# Interface edits in an antibody Fv directed at an IDEAL domain-containing protein

A glutamate at the end of a helix, ringed by basic antibody side chains, was the most distinctive residue of the site examined on the IDEAL domain-containing protein from Planococcaceae. All structures and effects described here were predicted by computation and remain unverified by experiment.

Target sequence: MIELYQKLWPQRAATAQIRTQEELEKYMLIELNDELTHPRVRKSKQQKLDLALLRISESDLSESEKTSLAALYKKLASQ

Starting Fv: VH: EVQLVESGGGLVQPGGSLRLSCAASGFTFSDYIMNWVRQAPGKGLEWVSWILLGELIIYYADSVKGRFTISRDNAKNSLSLQMNSLRDEDTAVYYCARKLAKRRDYAMDVWGQGTTVTVSS VL: DIQMTQSPSSVSASVGDRVTITCRASQGIGSILAWYQQKPGKAPKFLIYAASNLASGVPSRFSGSGSGTDFTLTISSLQPEDFATYYCLQRYTPRWTFGGGTKVEIK

The two are predicted to dock like this:
Amino acid sequence: MIELYQKLWPQRAATAQIRTQEELEKYMLIELNDELTHPRVRKSKQQKLDLALLRISESDLSESEKTSLAALYKKLASQ
Amino acid sequence: EVQLVESGGGLVQPGGSLRLSCAASGFTFSDYIMNWVRQAPGKGLEWVSWILLGELIIYYADSVKGRFTISRDNAKNSLSLQMNSLRDEDTAVYYCARKLAKRRDYAMDVWGQGTTVTVSS
Amino acid sequence: DIQMTQSPSSVSASVGDRVTITCRASQGIGSILAWYQQKPGKAPKFLIYAASNLASGVPSRFSGSGSGTDFTLTISSLQPEDFATYYCLQRYTPRWTFGGGTKVEIK
């Protein structure tokens, strides 16, 4: 799972430091909550999920890899 | 030869249902985001829906959400659109189109010739 | 959703004329914009992707430019086969949006 996430974001140096599933999910939740964006202009969780799913769909990942990563994003977004 | 062929159009009463199909050939179907795009008589193009992964990655235009269901069968190289609760404004030519999923910069490159849906009393 | 506004809605032109069509997005879309050509009774034809790249088999008289919100399709010397309706398409967000179209007619 960590490798799939890193393939999705090959130019983000911070993703290369992810070592555990717990760290991965924490990073993904920061993304989904738009936590690094100024609060006044943050996108909604649904908007962030939609952007992530679009990026997955357009990636080089295999069908099974896309399925796994999309399922994880949807699980985390429903929390 | 890459081909997309739509079928299932026809005349239907308001509130009725219709199922469109699109048969694909000449390419690896599972590599593509598949789309429905419609065009009402004398009007512009309106994107309706696209699908990559069954229940996980599907999107609809607001105008059809809750009434239309897109699906695909990669084993049969087929795309479908189940249209329920049809309205007069759903009258259009419906096109099937493919978009290579892995090329973010690319767009819909091959279209079918369309199938006509007429919703009329 | 992102609204795409095309202008003009129609243009009358002669063979040999330079024709410019614009498309404006309601918010920034980077360069995730395509152009399509459609003749009556036919499916749309893929012209340009990523704002400026010609699709396979498209004549070099077609060109596209722009990024962000403002985009242009240019036909440098209009030919008889170029009389058609042209649509832009954004795919930056998951719900894709066409512009309203620009009809290019014989003067």
């Amino acid at each position: 799972m960590i490798e799939l996430y890193q393939k999705l974001w090959p130019q983000r140096a911070a993703t290369a430091q992810i070592r555990t599933q717990e760290e991965l999910e924490k990073y993904m939740l920061i993304e989904l909550n738009d936590e690094l964006t100024h609060p006044r202009v943050r996108k909604s969780k649904q908007q962030k999920l939609d952007l992530a799913l679009l990026r997955i769909s357009e990636s080089d990942l295999s069908e099974s890899e896309k399925t796994s990563l999309a399922a994880l994003y949807k699980k985390l977004a429903s929390q | 030869e890459v081909q997309l062929v739509e079928s299932g159009g026809g005349l239907v009463q308001p509130g009725g249902s219709l199922r469109l199909s699109c048969a694909a050939s000449g390419f690896t179907f599972s590599d593509y985001i598949m789309n429905w795009v419609r065009q009402a008589p004398g009007k512009g193009l309106e994107w309706v829906s696209w699908i990559l992964l069954g229940e996980l990655i599907i999107y609809y235009a607001d105008s059809v959400k809750g009434r239309f269901t897109i699906s695909r069968d990669n084993a049969k190289n087929s795309l479908s659109l189940q249209m329920n609760s049809l309205r007069d404004e759903d009258t259009a030519v419906y096109y099937c189109a493919r978009k290579l999923a892995k090329r973010r910069d690319y767009a819909m490159d091959v279209w079918g010739q369309g199938t006509t849906v007429t919703v009329s009393s | 959703d992102i609204q795409m506004t095309q202008s003009p809605s129609s243009v009358s032109a002669s063979v040999g004329d330079r024709v410019t069509i614009t498309c404006r997005a309601s918010q920034g879309i980077g360069s995730i914009l395509a152009w399509y050509q459609q003749k009556p009774g036919k499916a749309p034809k893929f012209l340009i992707y990523a704002a400026s790249n010609l699709a396979s088999g498209v004549p070099s008289r077609f060109s596209g430019s722009g990024s962000g919100t403002d985009f242009t399709l240019t036909i440098s010397s209009l030919q008889p086969e170029d009389f058609a309706t042209y649509y832009c398409l954004q795919r930056y967000t998951p719900r894709w949006t066409f512009g309203g179209g620009t009809k290019v007619e014989i003067k």

Residues were numbered sequentially along each chain, with HC and LC marking the antibody's heavy and light chains. The glutamate, target Glu58, formed salt bridges with HC Lys99, HC Arg104 and LC Arg91. Beside it, CDR-H2 lay across a helical surface extending from target Asp50 to Lys74. Each mutant was made from, and compared with, the best design so far, termed the parent sequence.

(1) HC Lys102Arg replaced a CDR-H3 lysine that only grazed target Ser57, Glu58, Ser59 and Asp60. Against the parent sequence, the mutant likely tied on binding, and the edit was not retained. Arginine made the same marginal contacts, suggesting that either basic side chain served equally at this edge of the site.

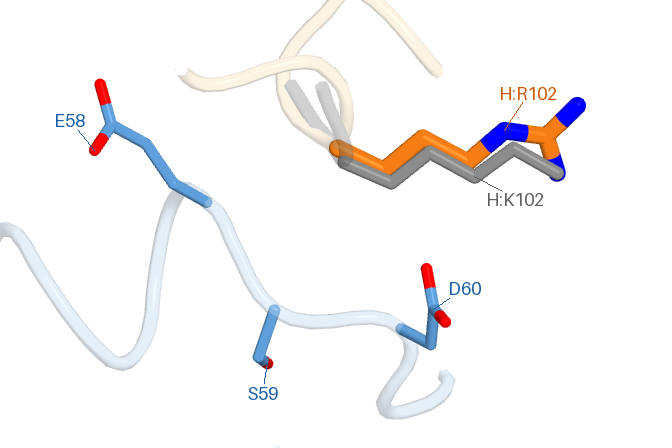
HC Lys102Arg is shown with the old side chain in gray, the new one in orange, and target Glu58, Ser59 and Asp60 in blue. Only one of the repeated predictions is pictured each time, with dashes for its possible hydrogen bonds; some don't hold up in repeat predictions, and the text doesn't count them.

(2) HC Leu56Val + Ala101Pro + Lys102Gly altered two loops. In CDR-H2, Leu56 had rested on target Thr67 and hydrogen-bonded through its backbone to target Lys74, while both CDR-H3 residues had brushed the region around target Glu58. The mutant was predicted to associate far less readily than the parent sequence. Its contacts could not be modelled reliably. A shorter side chain at 56 or a reshaped CDR-H3 backbone could each have been responsible.

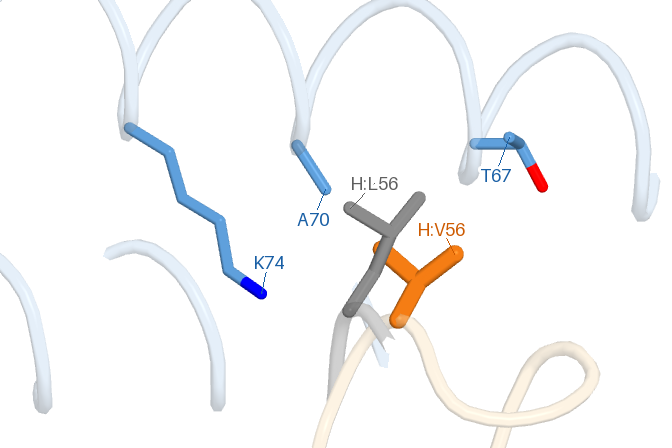
HC Leu56Val is shown with target Thr67, Ala70 and Lys74.

(3) HC Lys99Tyr + HC Arg104Tyr + LC Pro94Lys replaced both CDR-H3 salt-bridge partners of target Glu58 and a CDR-L3 proline lying against target Asp50 and Leu54. What these edits did, in essence, was greatly reduce predicted binding. No dependable arrangement of the complex emerged. Tyrosine cannot balance a carboxylate's charge, which offered a plausible explanation, although the effect of replacing the proline could not be separated.

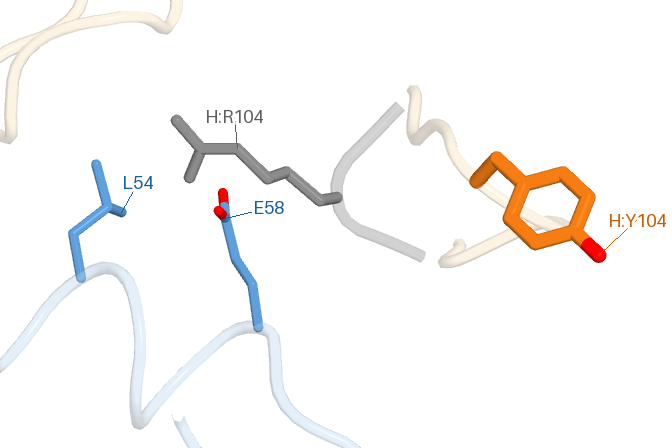
HC Arg104Tyr is superimposed on the parent complex, beside target Leu54 and Glu58.

(4) HC Trp50Tyr exchanged the CDR-H2 aromatic residue that covered target Leu54 and Ser57. Against the parent sequence, this edit likely lost heavily on binding. The mutant's position on the target was uncertain, but the result suggested that tyrosine's smaller, more polar ring could not replace the broad indole surface over the target leucine.

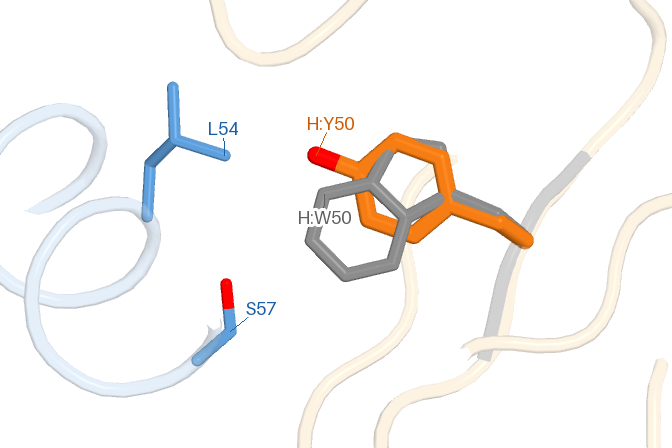
HC Trp50Tyr is superimposed on the parent complex, beside target Leu54 and Ser57.

(5) HC Ile57Tyr changed a CDR-H2 side chain seated against target Ser57 and Ala70. The mutant was expected to associate less readily than the parent sequence. No trustworthy contacts were obtained for the tyrosine. The small target residues probably allowed a close approach that suited a compact aliphatic group better than a long, rigid aromatic one.

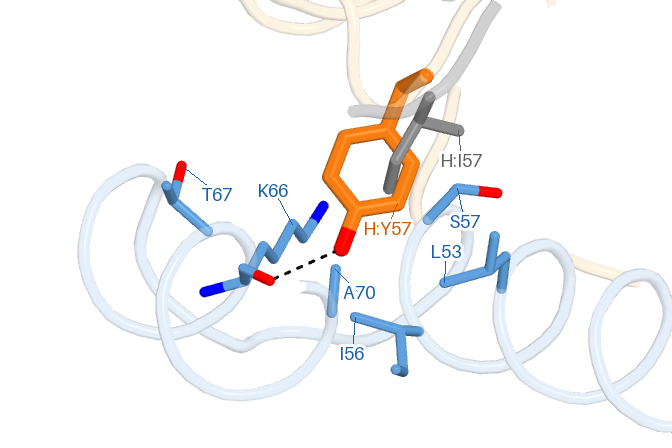
HC Ile57Tyr is shown among target Leu53, Ile56, Ser57, Lys66, Thr67 and Ala70.

(6) HC Tyr59Lys + HC Arg104Tyr + LC Thr93Trp involved three loops. Tyr59 of CDR-H2 had leaned on and hydrogen-bonded to target Asp50, Arg104 had paired with target Glu58, and Thr93 of CDR-L3 had scarcely reached target Leu54. The net effect was a large reduction in computed binding, with no well-defined complex. Loss of the arginine's charge was again a candidate cause, as were the lysine and the added bulk in CDR-L3.

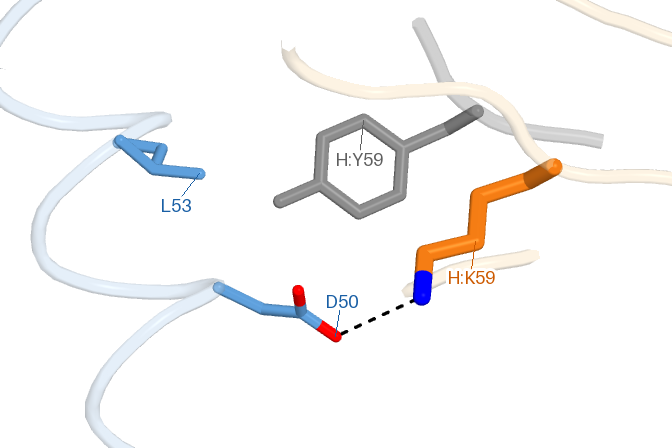
HC Tyr59Lys is shown with target Asp50 and Leu53.

(7) HC Ile33Leu + HC Ala101Leu + LC Pro94Val made three nonpolar substitutions. Ile33 of CDR-H1 had lightly touched target Ser57, Ala101 had skirted target Ser57 to Ser59 and Lys66, and Pro94 had pressed against target Asp50 and Leu54. Against the parent sequence, the combination likely lost on binding. The new contacts remained unresolved. Because no charge changed, poorer shape matching or altered loop geometry seemed the likeliest cause.

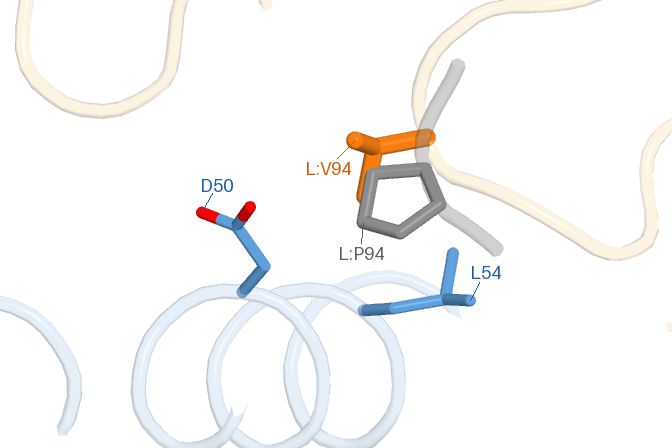
LC Pro94Val is shown with target Asp50 and Leu54.

(8) HC Gly54Lys + Glu55Asp + Lys102Arg combined two CDR-H2 edits with the edit from mutant 1. Gly54 had made no persistent contact, the backbone of Glu55 had hydrogen-bonded to target Lys74, and Lys102 had grazed target Ser57 to Asp60. The mutant was predicted to associate more readily and became the parent sequence, with all three edits carried forward. Lys54 found no stable partner, Asp55 kept the backbone bond, and Arg102 remained peripheral, so these contacts did not explain the gain. Since Lys102Arg alone had been neutral, a subtle adjustment of CDR-H2 was possible.

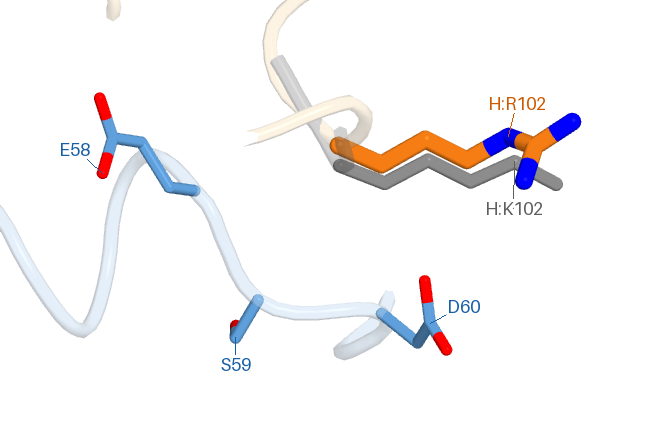
HC Lys102Arg is shown in this mutant beside target Glu58, Ser59 and Asp60.

(9) HC Ala101Val + Arg104Lys + Asp105Asn was confined to CDR-H3. In the new parent, Ala101 had made glancing contact with target Ser57, Glu58 and Lys66, Arg104 had lain against target Glu58, and Asp105 had lacked a consistent target partner. What the three edits did was sharply reduce modelled binding. The mutant could not be placed with confidence. Valine may have crowded the loop, lysine lacked arginine's flat guanidinium group, and asparagine may have disturbed the loop's internal support.

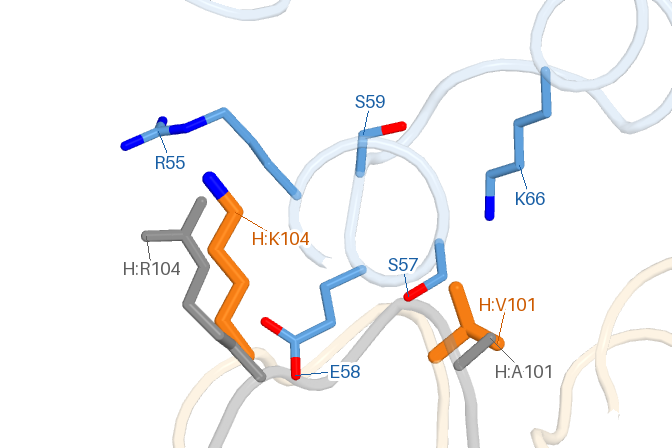
HC Ala101Val and Arg104Lys are shown with target Arg55, Ser57, Glu58, Ser59 and Lys66.

(10) LC Ile32Gly removed a CDR-L1 side chain that had no lasting contact with the target. Against the parent sequence, it likely tied on binding and was not kept. Glycine was equally unengaged, consistent with a position outside the working interface.

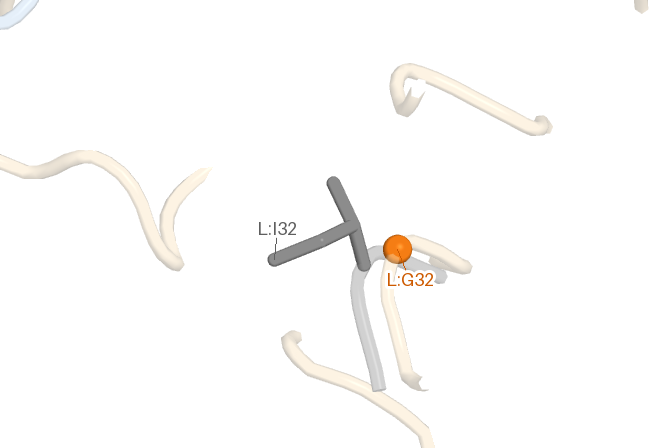
LC Ile32Gly is shown with no target residue near enough to be drawn.

(11) HC Ala101Leu, previously part of mutant 7, enlarged the alanine bordering target Ser57, Glu58 and Lys66. This single mutant was predicted to associate far less readily than the parent sequence. Although no reliable structure resulted, the alanine's light contacts probably concealed a shortage of space. That reading also fitted the losses of the combined mutants carrying proline, leucine or valine there.

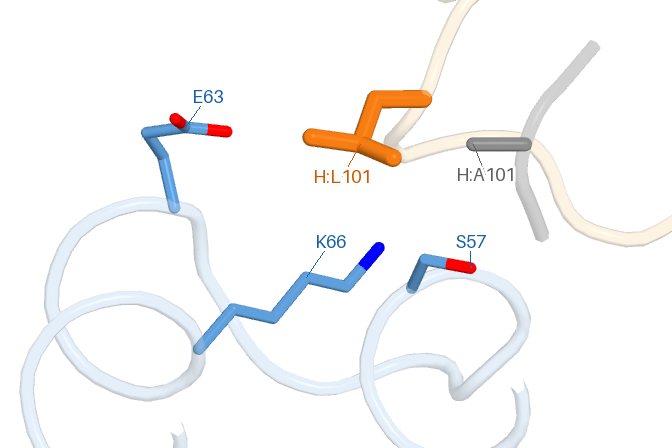
HC Ala101Leu is shown with target Ser57, Glu63 and Lys66.

(12) HC Tyr59Met replaced the CDR-H2 tyrosine that touched and hydrogen-bonded to target Asp50. Its effect was to boost predicted binding greatly, and the mutant became the parent sequence. Methionine gave up the hydrogen bond but lay against both Asp50 and Leu53 of the target. Relative to the preceding parent, packing was also gained between HC Trp50 and target Ser57, HC Leu53 and target Thr67, and HC Ile57 and target Ile56. A flexible, nonpolar side chain apparently let the whole loop settle more closely onto the helices.

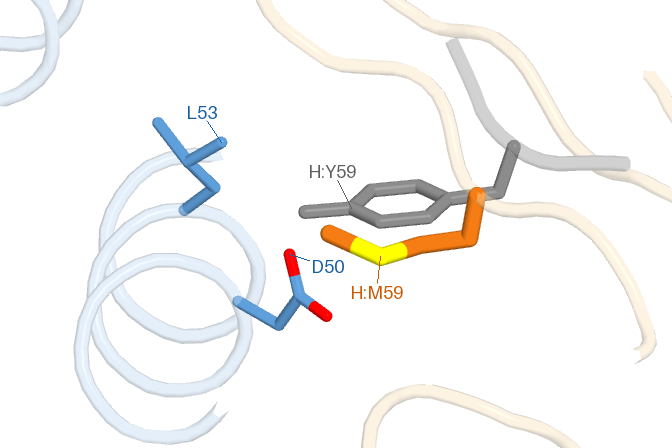
HC Tyr59Met is shown with target Asp50 and Leu53.

(13) HC Met59Ile + LC Thr93Met + LC Pro94Glu changed the methionine on target Asp50 and Leu53, the threonine at the fringe of target Leu54, and the proline now covering target Asp50, Leu51 and Leu54. Against the parent sequence, the mutant likely lost on binding by a wide margin. Its interface was undetermined. A carboxylate facing an aspartate and two leucines seemed poorly matched, though either accompanying edit could have contributed.

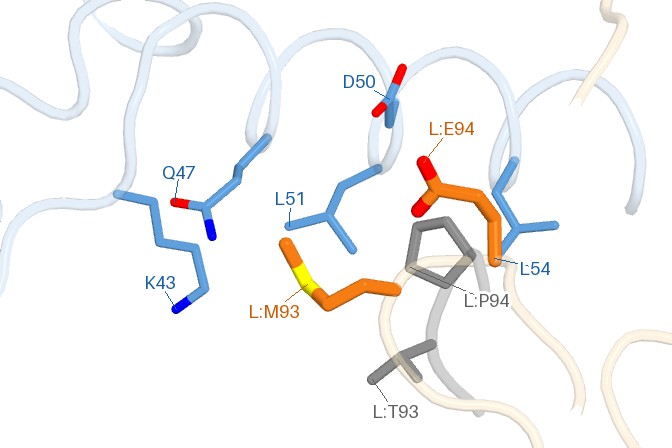
LC Pro94Glu and Thr93Met are shown with target Lys43, Gln47, Asp50, Leu51 and Leu54.

(14) HC Met59Arg put a positive charge in place of the methionine contacting target Asp50 and Leu53. The mutant was expected to associate far less readily than the parent sequence, and it yielded no credible binding geometry. Any attraction to the aspartate was presumably outweighed by the cost of burying a charged group beside the leucine, a reading compatible with the lysine in mutant 6.

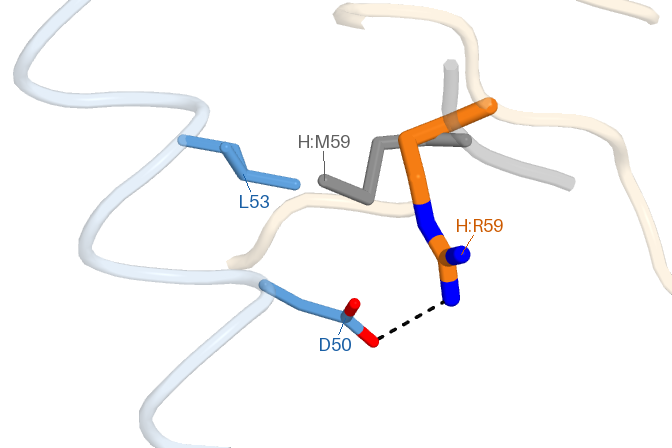
HC Met59Arg is shown with target Asp50 and Leu53.

(15) HC Leu52Asp + HC Ile57Asn + LC Arg91Lys altered CDR-H2 and CDR-L3. Leu52 had rested on target Ser57, Ile57 had fitted against target Leu53, Ile56 and Ala70, and Arg91 had paired with target Glu58. What these edits did was markedly reduce computed binding. Asp52 stayed against target Ser57, hydrogen-bonded to it and formed a salt bridge with target Lys66. Asn57 hydrogen-bonded to target Ser57 and the backbone of target Leu53, while Lys91 preserved the bridge to Glu58. However, the isoleucine's packing disappeared, as did that of HC Leu53 on target Thr67, HC Leu56 on target Ala71 and HC Met59 on target Leu53. The new polar bonds probably could not repay the lost nonpolar contact and the cost of shedding water.

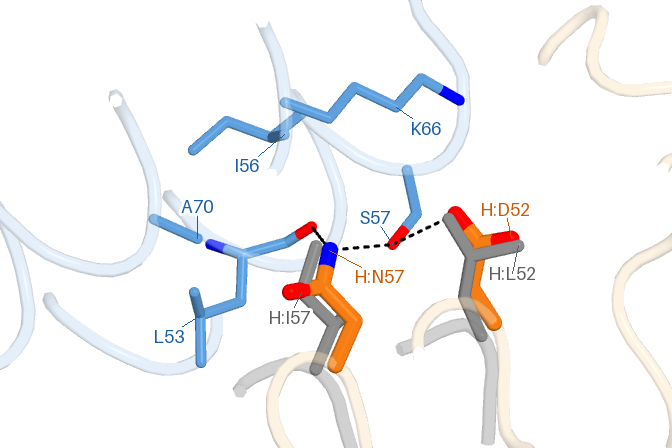
HC Ile57Asn and Leu52Asp are shown with target Leu53, Ile56, Ser57, Lys66 and Ala70.

The best design overall was mutant 12, carrying HC Gly54Lys + Glu55Asp + Tyr59Met + Lys102Arg. Its interface was modelled with confidence, and its predicted binding was far better than that of the starting Fv.

Final Fv: VH: EVQLVESGGGLVQPGGSLRLSCAASGFTFSDYIMNWVRQAPGKGLEWVSWILLKDLIIMYADSVKGRFTISRDNAKNSLSLQMNSLRDEDTAVYYCARKLARRRDYAMDVWGQGTTVTVSS VL: DIQMTQSPSSVSASVGDRVTITCRASQGIGSILAWYQQKPGKAPKFLIYAASNLASGVPSRFSGSGSGTDFTLTISSLQPEDFATYYCLQRYTPRWTFGGGTKVEIK

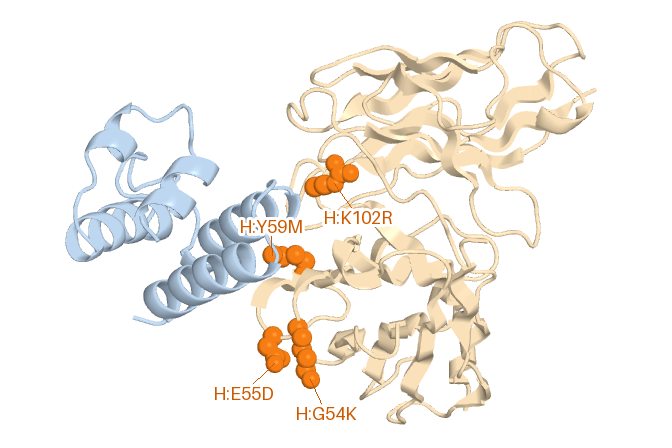
The final complex is shown with the target in pale blue, the Fv in pale orange, and the side chains differing from the start as orange spheres.

Taken together, the predictions favored a closely fitted, nonpolar CDR-H2 face against the target helices. This comprised the large aromatic HC Trp50 over target Leu54 and Ser57, leucines at HC 52, 53 and 56, the compact HC Ile57, and a flexible methionine at HC 59 reaching target Leu53. Backbone hydrogen bonds from HC 55 and 56 held target Lys74. The favored designs also kept LC Pro94 against target Leu54 and the basic HC Lys99, HC Arg104 and LC Arg91 around target Glu58, although these positions were edited only in combinations.

The predictions argued against enlarging HC Ala101, placing tyrosine at HC 50 or 57, or introducing a positive charge at HC 59. With less certainty, they also disfavored a charge at LC 94 and the exchange of CDR-H2 packing for polar bonds. Latitude appeared at the periphery, where HC 102 accepted either lysine or arginine and LC 32 needed no side chain.